# Side-chain replacements in a minibinder against a Chironomus globin

The target was a globin domain-containing protein from Chironomus.

Target sequence: MKLFIILALCIMSANCDLHPITSEEAETLRTLWSQVKHREADILYVIFKENPDIQAHFPAFVGKDLEALRKSLAFAIHSTRIVSFFSKIATLAGDPSNLPASKTLMNELGSSHKSRGIQKEFFNKFRASLDDFMQRQSSWNDNAAAVWNKASDNFYFVLFASLDGNPVN

Starting binder sequence: KKMSIEELLEMLLELIIELMRAMESKSSSSSADDVIKEVEEFEDDLNELEDLEMMAENGDGDEDEIKEKVKDMYNRLRRKLEEYQI

The two are predicted to dock like this:
Amino acid sequence: MKLFIILALCIMSANCDLHPITSEEAETLRTLWSQVKHREADILYVIFKENPDIQAHFPAFVGKDLEALRKSLAFAIHSTRIVSFFSKIATLAGDPSNLPASKTLMNELGSSHKSRGIQKEFFNKFRASLDDFMQRQSSWNDNAAAVWNKASDNFYFVLFASLDGNPVN
Amino acid sequence: KKMSIEELLEMLLELIIELMRAMESKSSSSSADDVIKEVEEFEDDLNELEDLEMMAENGDGDEDEIKEKVKDMYNRLRRKLEEYQI
């Protein structure tokens, strides 16, 4: 097939290093994130509601009623931790001098979850639910989707490499 | 007026968030070490708050001791925040 090479190159590029994010793309990313980042508990609520098996992996939340949890301080603390991490990554995006710090933070996140035995399938579910939330709750268009997906690919590439014991340098 | 442990812990979370925002708006530093240090300090504050919340929820320790720890942390972070505002 004359088109065989194009598909193979796409697969190979998906296994490469981080995709560059321009300063313009990073501003798009920060604009999208700014529309939702103040709703920490709502974000985690949607993720748990769509993925009860993710909720079950949190010792503080396993077996508890999600509607009651949604209003609890423990839930607010954890949702703040998660969303604030993404906020820092978004702040660092688009400036090459920040790349070592971004990689360090993402590698440390992966290492801490590896030590807990957290599997990639839970992160894939988390990503799917967050992507859907962003589509419904932000100024989503084709450019926004392309930028968000590129940033997410970079983030999960580093995270999954670290989960495999291969931090990205 | 006497505040519950839960009310004190909620005030502490709000203060941690306020401090994080103050640190971010003053961060003109471009060094990777400074950025990582800021993240580590924020994570440490959240970890300390989470430990106190779990102590309160589980009934671990004396209620007055927990309140004293929460007030000590609050005062420490309050003074840190004032340094960013001056």
């Amino acid at each position: 097939m004359k088109l065989f090479i194009i598909l193979a190159l796409c697969i190979m590029s998906a296994n490469c290093d981080l995709h560059p994010i321009t300063s313009e793309e990073a501003e798009t990313l920060r604009t999208l994130w700014s529309q939702v980042k103040h709703r920490e508990a709502d974000i985690l609520y949607v993720i748990f509601k769509e993925n009860p098996d993710i909720q079950a992996h949190f010792p503080a939340f396993v077996g508890k009623d999600l509607e009651a949890l949604r209003k609890s301080l423990a839930f607010a603390i954890h949702s703040t931790r998660i969303v604030s991490f993404f906020s820092k990554i978004a702040t660092l995006a688009g400036d090459p001098s920040n790349l070592p710090a971004s990689k360090t933070l993402m590698n440390e996140l992966g290492s801490s979850h590896k030590s807990r035995g957290i599997q990639k399938e839970f992160f894939n579910k988390f990503r799917a639910s967050l992507d859907d939330f962003m589509q419904r709750q932000s100024s989503w268009n084709d450019n926004a989707a392309a930028v968000w997906n590129k940033a997410s690919d970079n983030f999960y590439f580093v995270l999954f490499a670290s989960l495999d014991g291969n931090p990205v340098n | 007026k006497k505040m519950s442990i839960e009310e004190l812990l909620e005030m502490l979370l709000e203060l941690i968030i306020e401090l994080m925002r103050a640190m971010e708006s003053k961060s003109s530093s471009s060094s990777a070490d400074d950025v990582i240090k800021e993240v580590e300090e924020f994570e440490d504050d959240l970890n300390e708050l989470e430990d106190l919340e779990m102590m309160a929820e589980n009934g671990d320790g004396d209620e007055d001791e927990i309140k004293e720890k929460v007030k000590d942390m609050y005062n420490r972070l309050r003074r840190k925040l004032e340094e960013y505002q001056i």

All structures and effects on binding were predicted by computation, and none was measured.

(1) Introducing L9R and E38R into the starting binder, the first template, was predicted to weaken binding. In binder helix 1, Leu9 had rested against target Leu73, which Arg9 only grazed. In helix 2, Glu38 had formed a salt bridge with target Lys88, whereas Arg38 placed a positive charge beside it. Poorer packing and repulsion may both have contributed, despite a new bridge from binder Glu24 to that lysine.

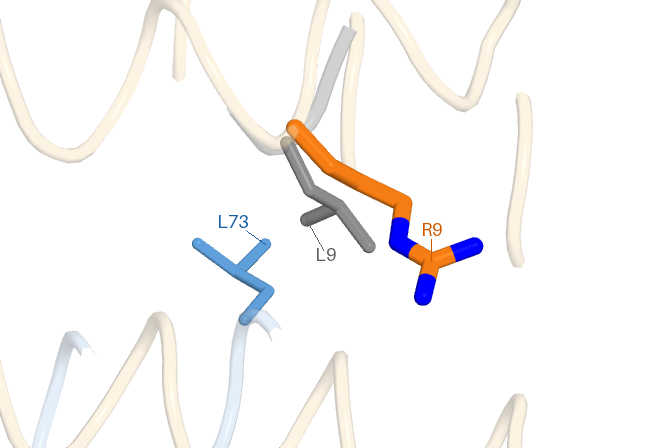
L9R beside target Leu73, with the old side chain in gray, the new one in orange and the target in blue. Each close-up shows one of several predicted models, with close polar atoms joined by dashes; the text counts only contacts that most of the models share.

(2) Applied to the unchanged template, L46N and E50L were predicted to be detrimental to binding. Asn46 lay against target Arg81 as the leucine had, but Leu50 traded a salt bridge with Arg81 for packing against target Ile77 and His78. Elsewhere, binder Glu24 paired with target Lys37, and binder Ile17 left target Thr80. The new contacts apparently did not offset the lost charge pair, the greater polarity at position 46, or both.

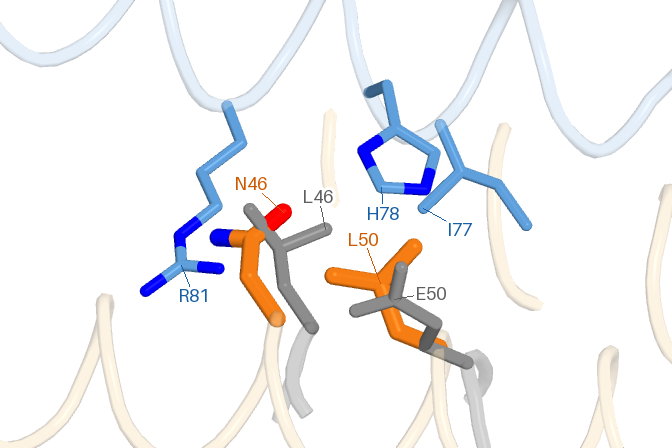
E50L and L46N with target Ile77, His78 and Arg81.

(3) With E50K and E53R in helix 2, the complex was expected to form far less readily. In the template, Glu50 paired with target Arg81, and Glu53 lay across target Leu73 and Ile77. The variant could not be placed reliably, so its contacts were unknown. Turning two acids into bases near the target's arginine plausibly caused repulsion.

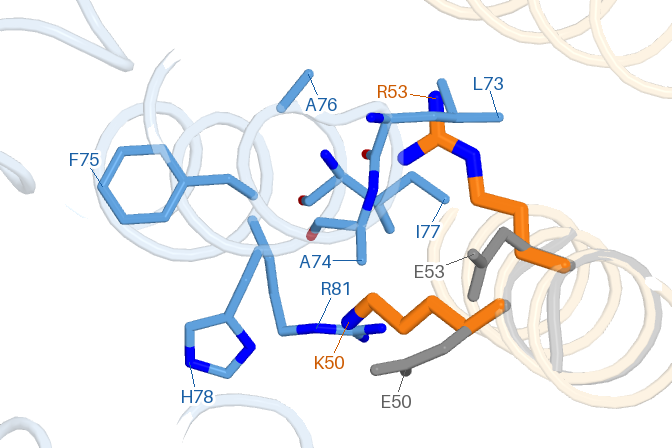
E53R and E50K, laid onto the template's pose, near target Leu73, Ile77 and Arg81.

(4) The affinity of the E43D, N47D design was estimated to be close to that of the template. Binder Asp43 kept the salt bridge to target Arg81 despite its shorter reach, and Asp47 turned a hydrogen bond with that arginine into another bridge. Arg81 already had acidic partners, which may explain why more charge added little. Neither replacement was kept.

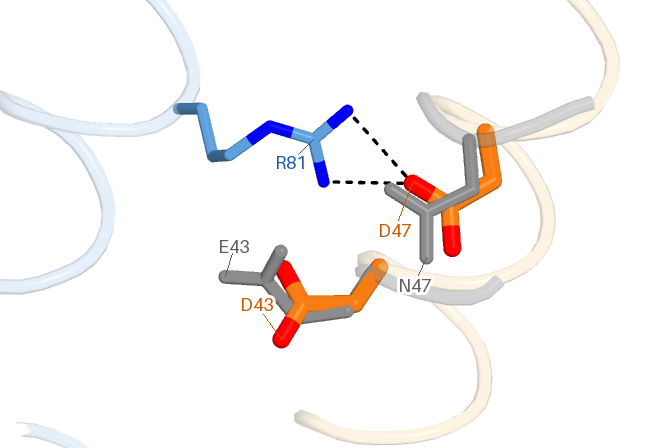
E43D and N47D beside target Arg81.

(5) In the presence of I36V, E38R, L46A and E53Q, all in helix 2, modelled binding appeared greatly diminished. Val36 stayed on target Ala101 but exchanged Thr104 for Leu105, while Gln53 preserved the packing against target Leu73 and Ile77. Arg38 lost the bridge to target Lys88, and Ala46 met target Arg81 with a much smaller side chain. The last two changes seemed the likelier causes, although neither was isolated.

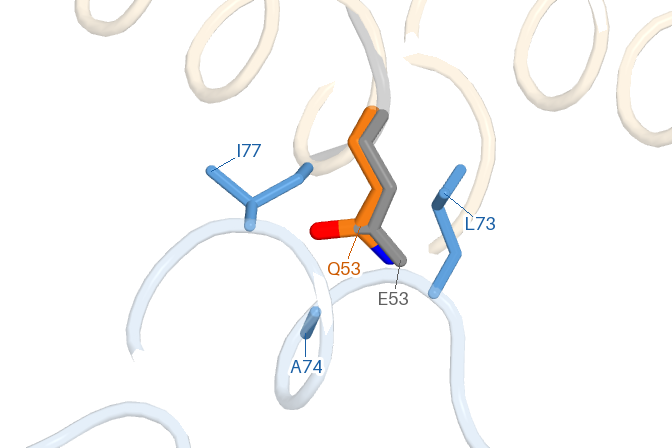
E53Q with target Leu73, Ala74 and Ile77.

(6) Introducing V35Q and M73L was predicted to improve binding, and this design became the template. In helix 2, Gln35 retained the valine's packing against target Lys88 and Leu92 and added a hydrogen bond to the lysine. Binder position 73, in helix 3, had no persistent target contact before or after. Binder Glu24 gained a bridge to target Lys37 and binder Ile36 reached target Leu105, while binder Ile17 loosened from target Thr80. Glutamine's ability both to pack and to accept a hydrogen bond offered a likely explanation, though M73L could have acted indirectly.

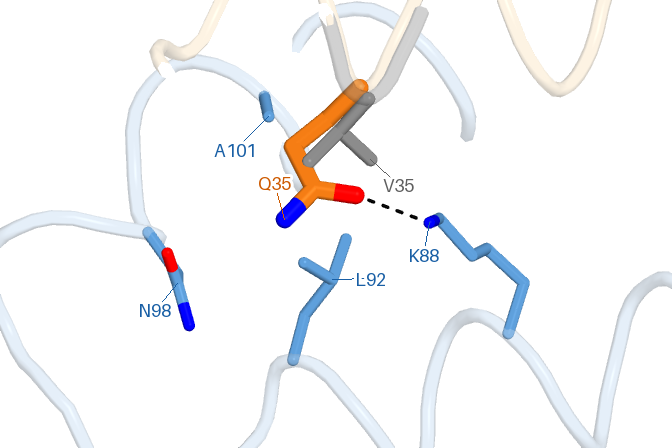
V35Q among target Lys88, Leu92, Asn98 and Ala101.

(7) Applied to the new template, S27Y, E38R, E43N and E50D were predicted to impair binding. Binder loop position 27 remained clear of the target. Arg38 again set a like charge near target Lys88, which binder Glu24 now bridged in place of target Lys37. Asn43 and Asp50 both gave up salt bridges to target Arg81, the former only brushing it and the latter resting on target Ile77. Poorer charge complementarity along helix 2 was the probable cause.

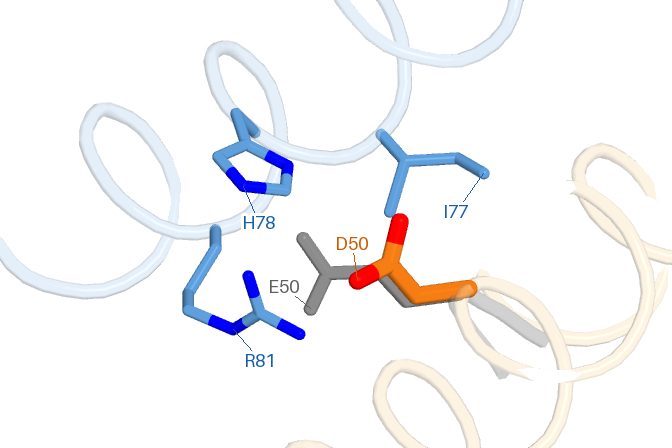
E50D with target Ile77, His78 and Arg81.

(8) After E10A and L49D, the complex was expected to form much less readily. Binder Glu10 had made only marginal contact with target Leu73, whereas binder Leu49 had sat against target Ile77. No dependable arrangement emerged for the variant. L49D was the stronger suspect, since burying a carboxylate against a hydrophobic side chain strips it of water without supplying a polar partner.

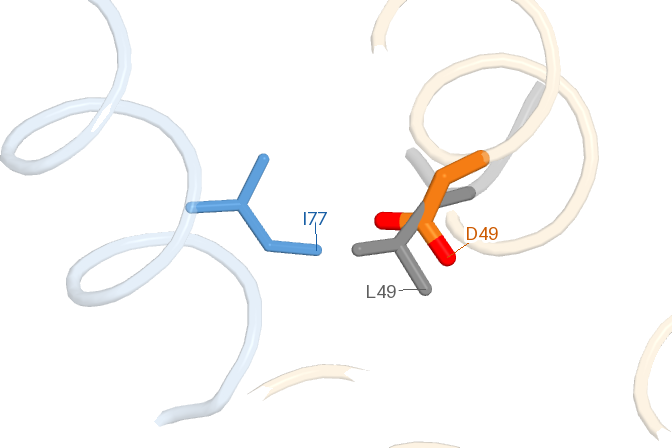
L49D beside target Ile77.

(9) The E10R, R21Q design had an estimated affinity similar to the template's and was set aside. Where Glu10 had skimmed target Leu73, Arg10 packed against it and hydrogen-bonded to the backbone of target Lys71. Gln21 dropped a faint contact with target His38. Packing also improved at binder Ile17 and Glu43, but binder Leu13 left target Leu73, so gains and losses may have cancelled.

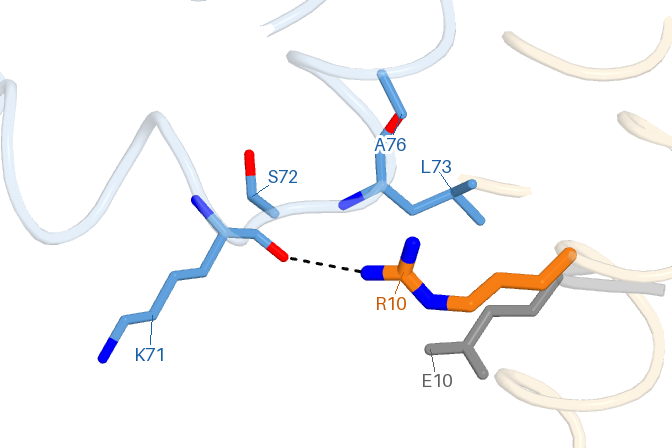
E10R with target Lys71, Ser72, Leu73 and Ala76.

(10) With M20N, E24Q, S27F and I36L present, computed binding appeared sharply diminished. In helix 1, Asn20 scarcely reached target Ser84, which Met20 had covered, and Gln24 lost the salt bridge to target Lys37. Phe27 found no lasting partner, and Leu36 kept the isoleucine's contacts with target Ala101, Thr104 and Leu105. Binder Leu13 and Ala32 also lost packing, against target Ile77 and Ala101 respectively. The pattern suggested that the helix 1 replacements loosened the wider interface.

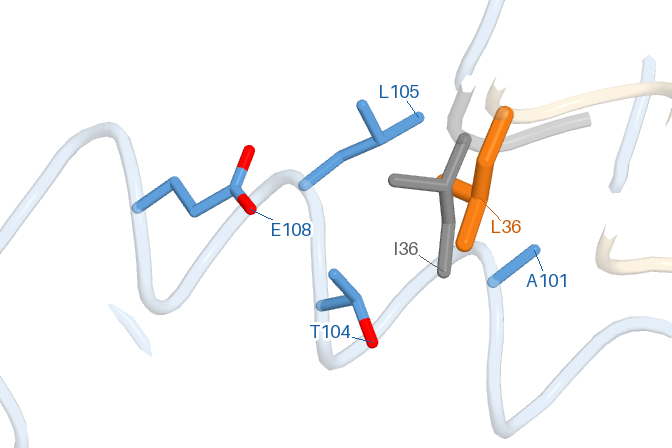
I36L among target Ala101, Thr104, Leu105 and Glu108.

(11) Introducing I17R, M23Q, A32G and V39Q was predicted to strengthen binding, and all four were carried into the next template. Ile17 had hardly touched target Thr80, but Arg17 hydrogen-bonded to it and formed a salt bridge with target Glu40. Gln39 kept the valine's packing against target Lys88 and Leu105 while adding a hydrogen bond to target Ser84. Position 23 stayed off the interface, Gly32 weakened the contact with target Ala101, and binder Leu46 gained packing against target Thr80. Longer side chains reaching polar partners from positions 17 and 39 probably accounted for the gain, in unknown proportions.

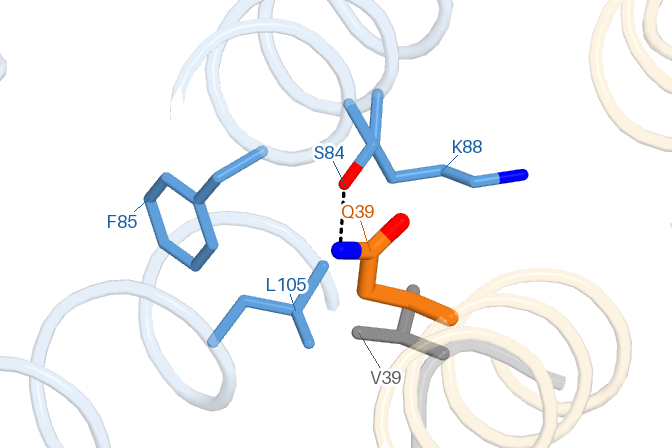
V39Q with target Ser84, Phe85, Lys88 and Leu105.

(12) Applied to this template, I36K and E53R were predicted to be neutral and were not retained. Lys36 lay against target Ala101, Thr104 and Leu105 like the isoleucine, presumably through its aliphatic stem. Arg53 held target Leu73 and Ala74 but not Ile77. The backbone of binder Gly32 gained a hydrogen bond to target Asn98, while binder Glu50 lost its bridge to target Arg81. Tolerance of Arg53 here pointed to E50K, or the double charge reversal, as the problem in design 3.

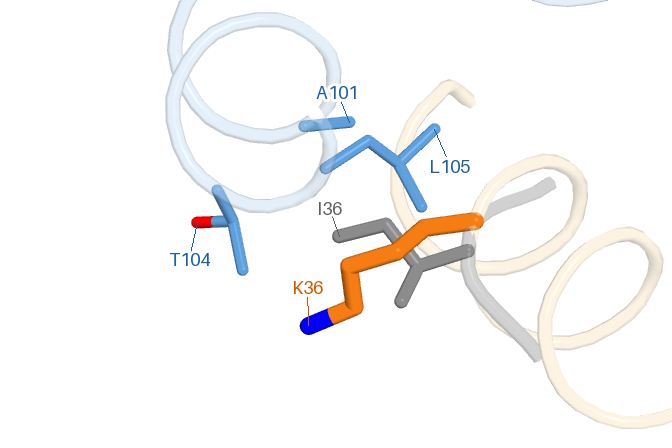
I36K beside target Ala101, Thr104 and Leu105.

(13) With R17L, Q35Y, I36F and F42S, the complex was expected to form far less readily. Leu17 touched target Thr80 but could not reproduce the arginine's polar bonds to it or to target Glu40. Tyr35 left target Lys88 and Leu92 to pack and hydrogen-bond with Thr91, Phe36 retained only target Leu105, and Ser42 lost contact with target Ser84. Binder Glu38 and Gln39 also lost their polar bonds. The bulky rings may have displaced helix 2, compounding the loss of Arg17.

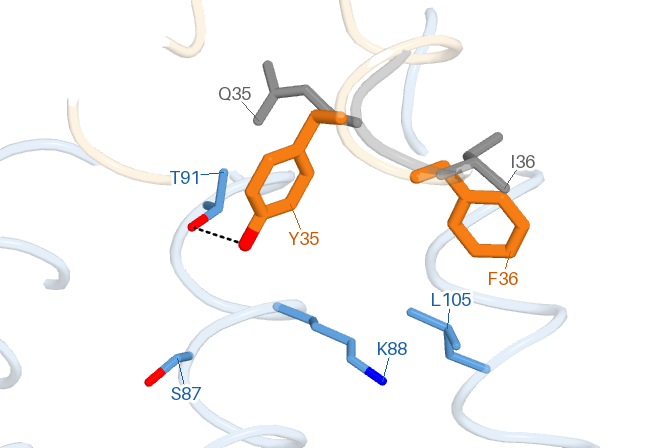
Q35Y and I36F near target Ser87, Lys88, Thr91 and Leu105, with the old binder laid onto the new pose.

(14) The affinity of the S27T, F42S design was estimated to be near that of the template, which stayed in place. Thr27 firmed up a slight loop contact with target Thr91. Ser42 gave up the phenylalanine's packing against target Ser84, and binder Gln39 lost its hydrogen bond there, while binder Met20 reached target Thr80. The ring thus seemed dispensable, making F42S alone an unlikely explanation for design 13.

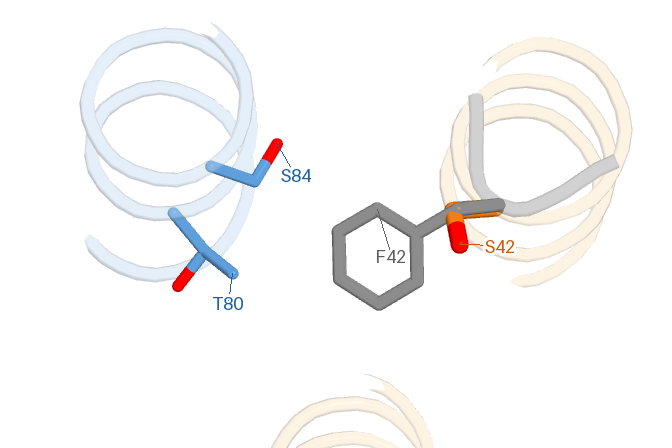
F42S with target Thr80 and Ser84.

(15) In the presence of M20L and F42Y, modelled binding appeared unaffected, and the template was retained. Both new side chains rested against target Ser84, as their predecessors had. Binder Leu13 slipped off target Leu73, and binder Gln39 again lost its hydrogen bond. Unlike the earlier asparagine, leucine preserved the packing at position 20, consistent with a preference for a nonpolar residue.

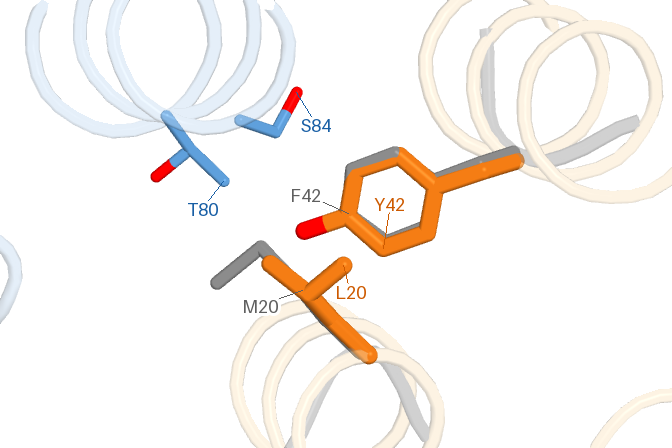
F42Y and M20L beside target Thr80 and Ser84.

(16) Introducing L13Y and F42Q was predicted to leave binding about the same. Tyr13 kept the leucine's packing against target Leu73, Ala76, Ile77 and Thr80, adding hydrogen bonds to Thr80 and the Ala76 backbone. Binder Arg17, however, shifted its hydrogen bond from Thr80 to the backbone of target His38. Target Ser84 lost both its contact with position 42 and its bond to binder Gln39. Interactions seemed to have been redistributed without net benefit, and the design was not adopted.

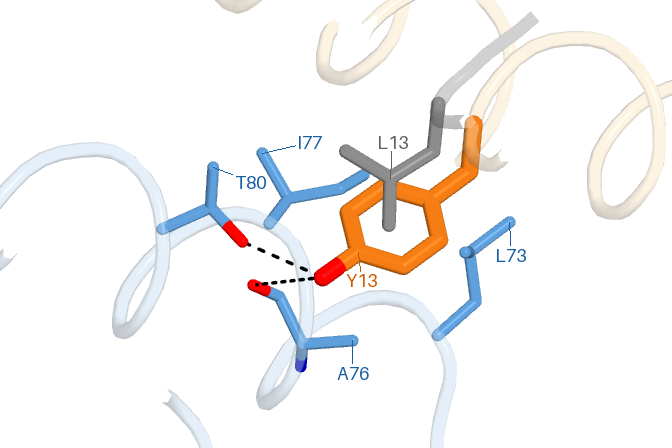
L13Y among target Leu73, Ala76, Ile77 and Thr80.

(17) Applied together, E10V, I36V, E38Q and F42I were predicted to be beneficial, and this design became the template. Val10 offered target Leu73 a nonpolar neighbor in place of an acid, and Val36 kept contact with target Ala101, Thr104 and Leu105. Gln38 exchanged the salt bridge to target Lys88 for a hydrogen bond, avoiding the like charge that arginine had brought. Ile42 drew back from target Ser84, and binder Met20 reached target Thr80. These modest changes did not clearly explain the gain.

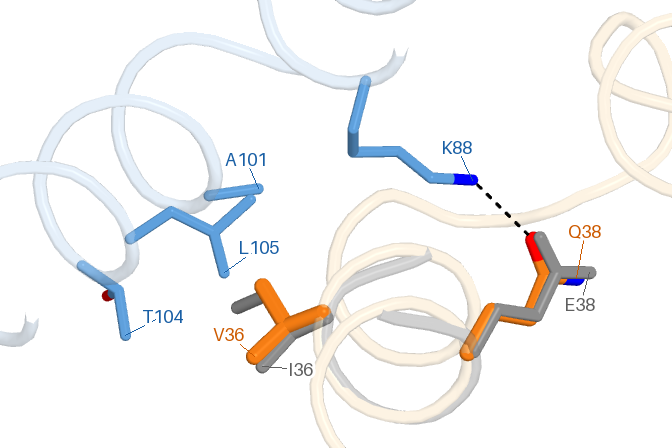
I36V and E38Q with target Lys88, Ala101, Thr104 and Leu105.

(18) After E6L and D33A, the complex was expected to form as readily as the template's. In helix 1, Leu6 made a contact with target Leu73 that Glu6 had lacked, while binder position 33 engaged the target in neither form. Leu73 was already flanked by binder Leu9 and Val10, so further cover may have been redundant. Neither replacement was kept.

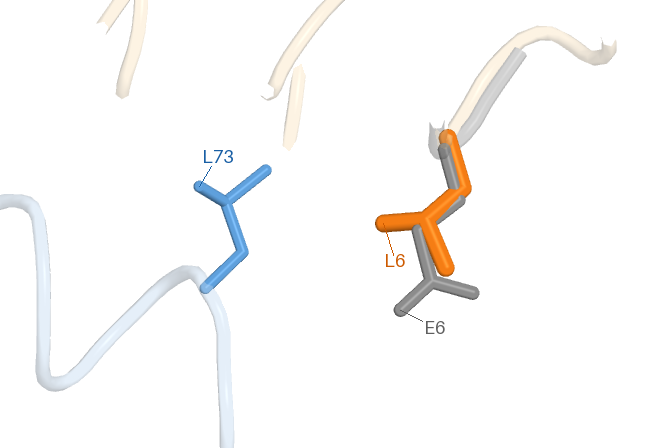
E6L beside target Leu73.

Design 17 was the best overall, with a confidently modelled interface and far better predicted binding than the start. It carried E10V, I17R, M23Q, A32G, V35Q, I36V, E38Q, V39Q, F42I and M73L.

Final binder sequence: KKMSIEELLVMLLELIRELMRAQESKSSSSSGDDQVKQQEEIEDDLNELEDLEMMAENGDGDEDEIKEKVKDLYNRLRRKLEEYQI

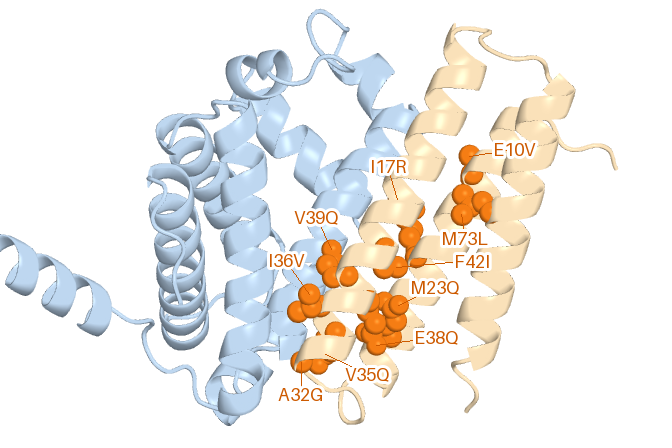
The final complex, with the target in pale blue, the binder in pale orange and side chains that differ from the start as orange spheres.

Because replacements came in groups, preferences at single positions remained inferences. The predictions favored nonpolar binder residues at positions 9, 13 and 49 over target Leu73, Ala76 and Ile77, and at 20 and 46 along target Thr80, Arg81 and Ser84. Around this core they favored long polar side chains: Arg17 toward target Glu40 and Thr80, Gln35 and Gln39 toward target Lys88 and Ser84, and glutamine or glutamate at 38. Acids at 24, 43 and 50 suited target Lys37 and Arg81, although individual salt bridges could lapse without penalty. Binder positions 10 and 42 were permissive, 13 accepted tyrosine, and 36 accepted valine or lysine. The predictions disfavored combinations that put positive charge at 38 or 50, charged residues at 9 or 49, small or polar residues at 20 or 46, or aromatic rings at 35 and 36 together with the loss of Arg17.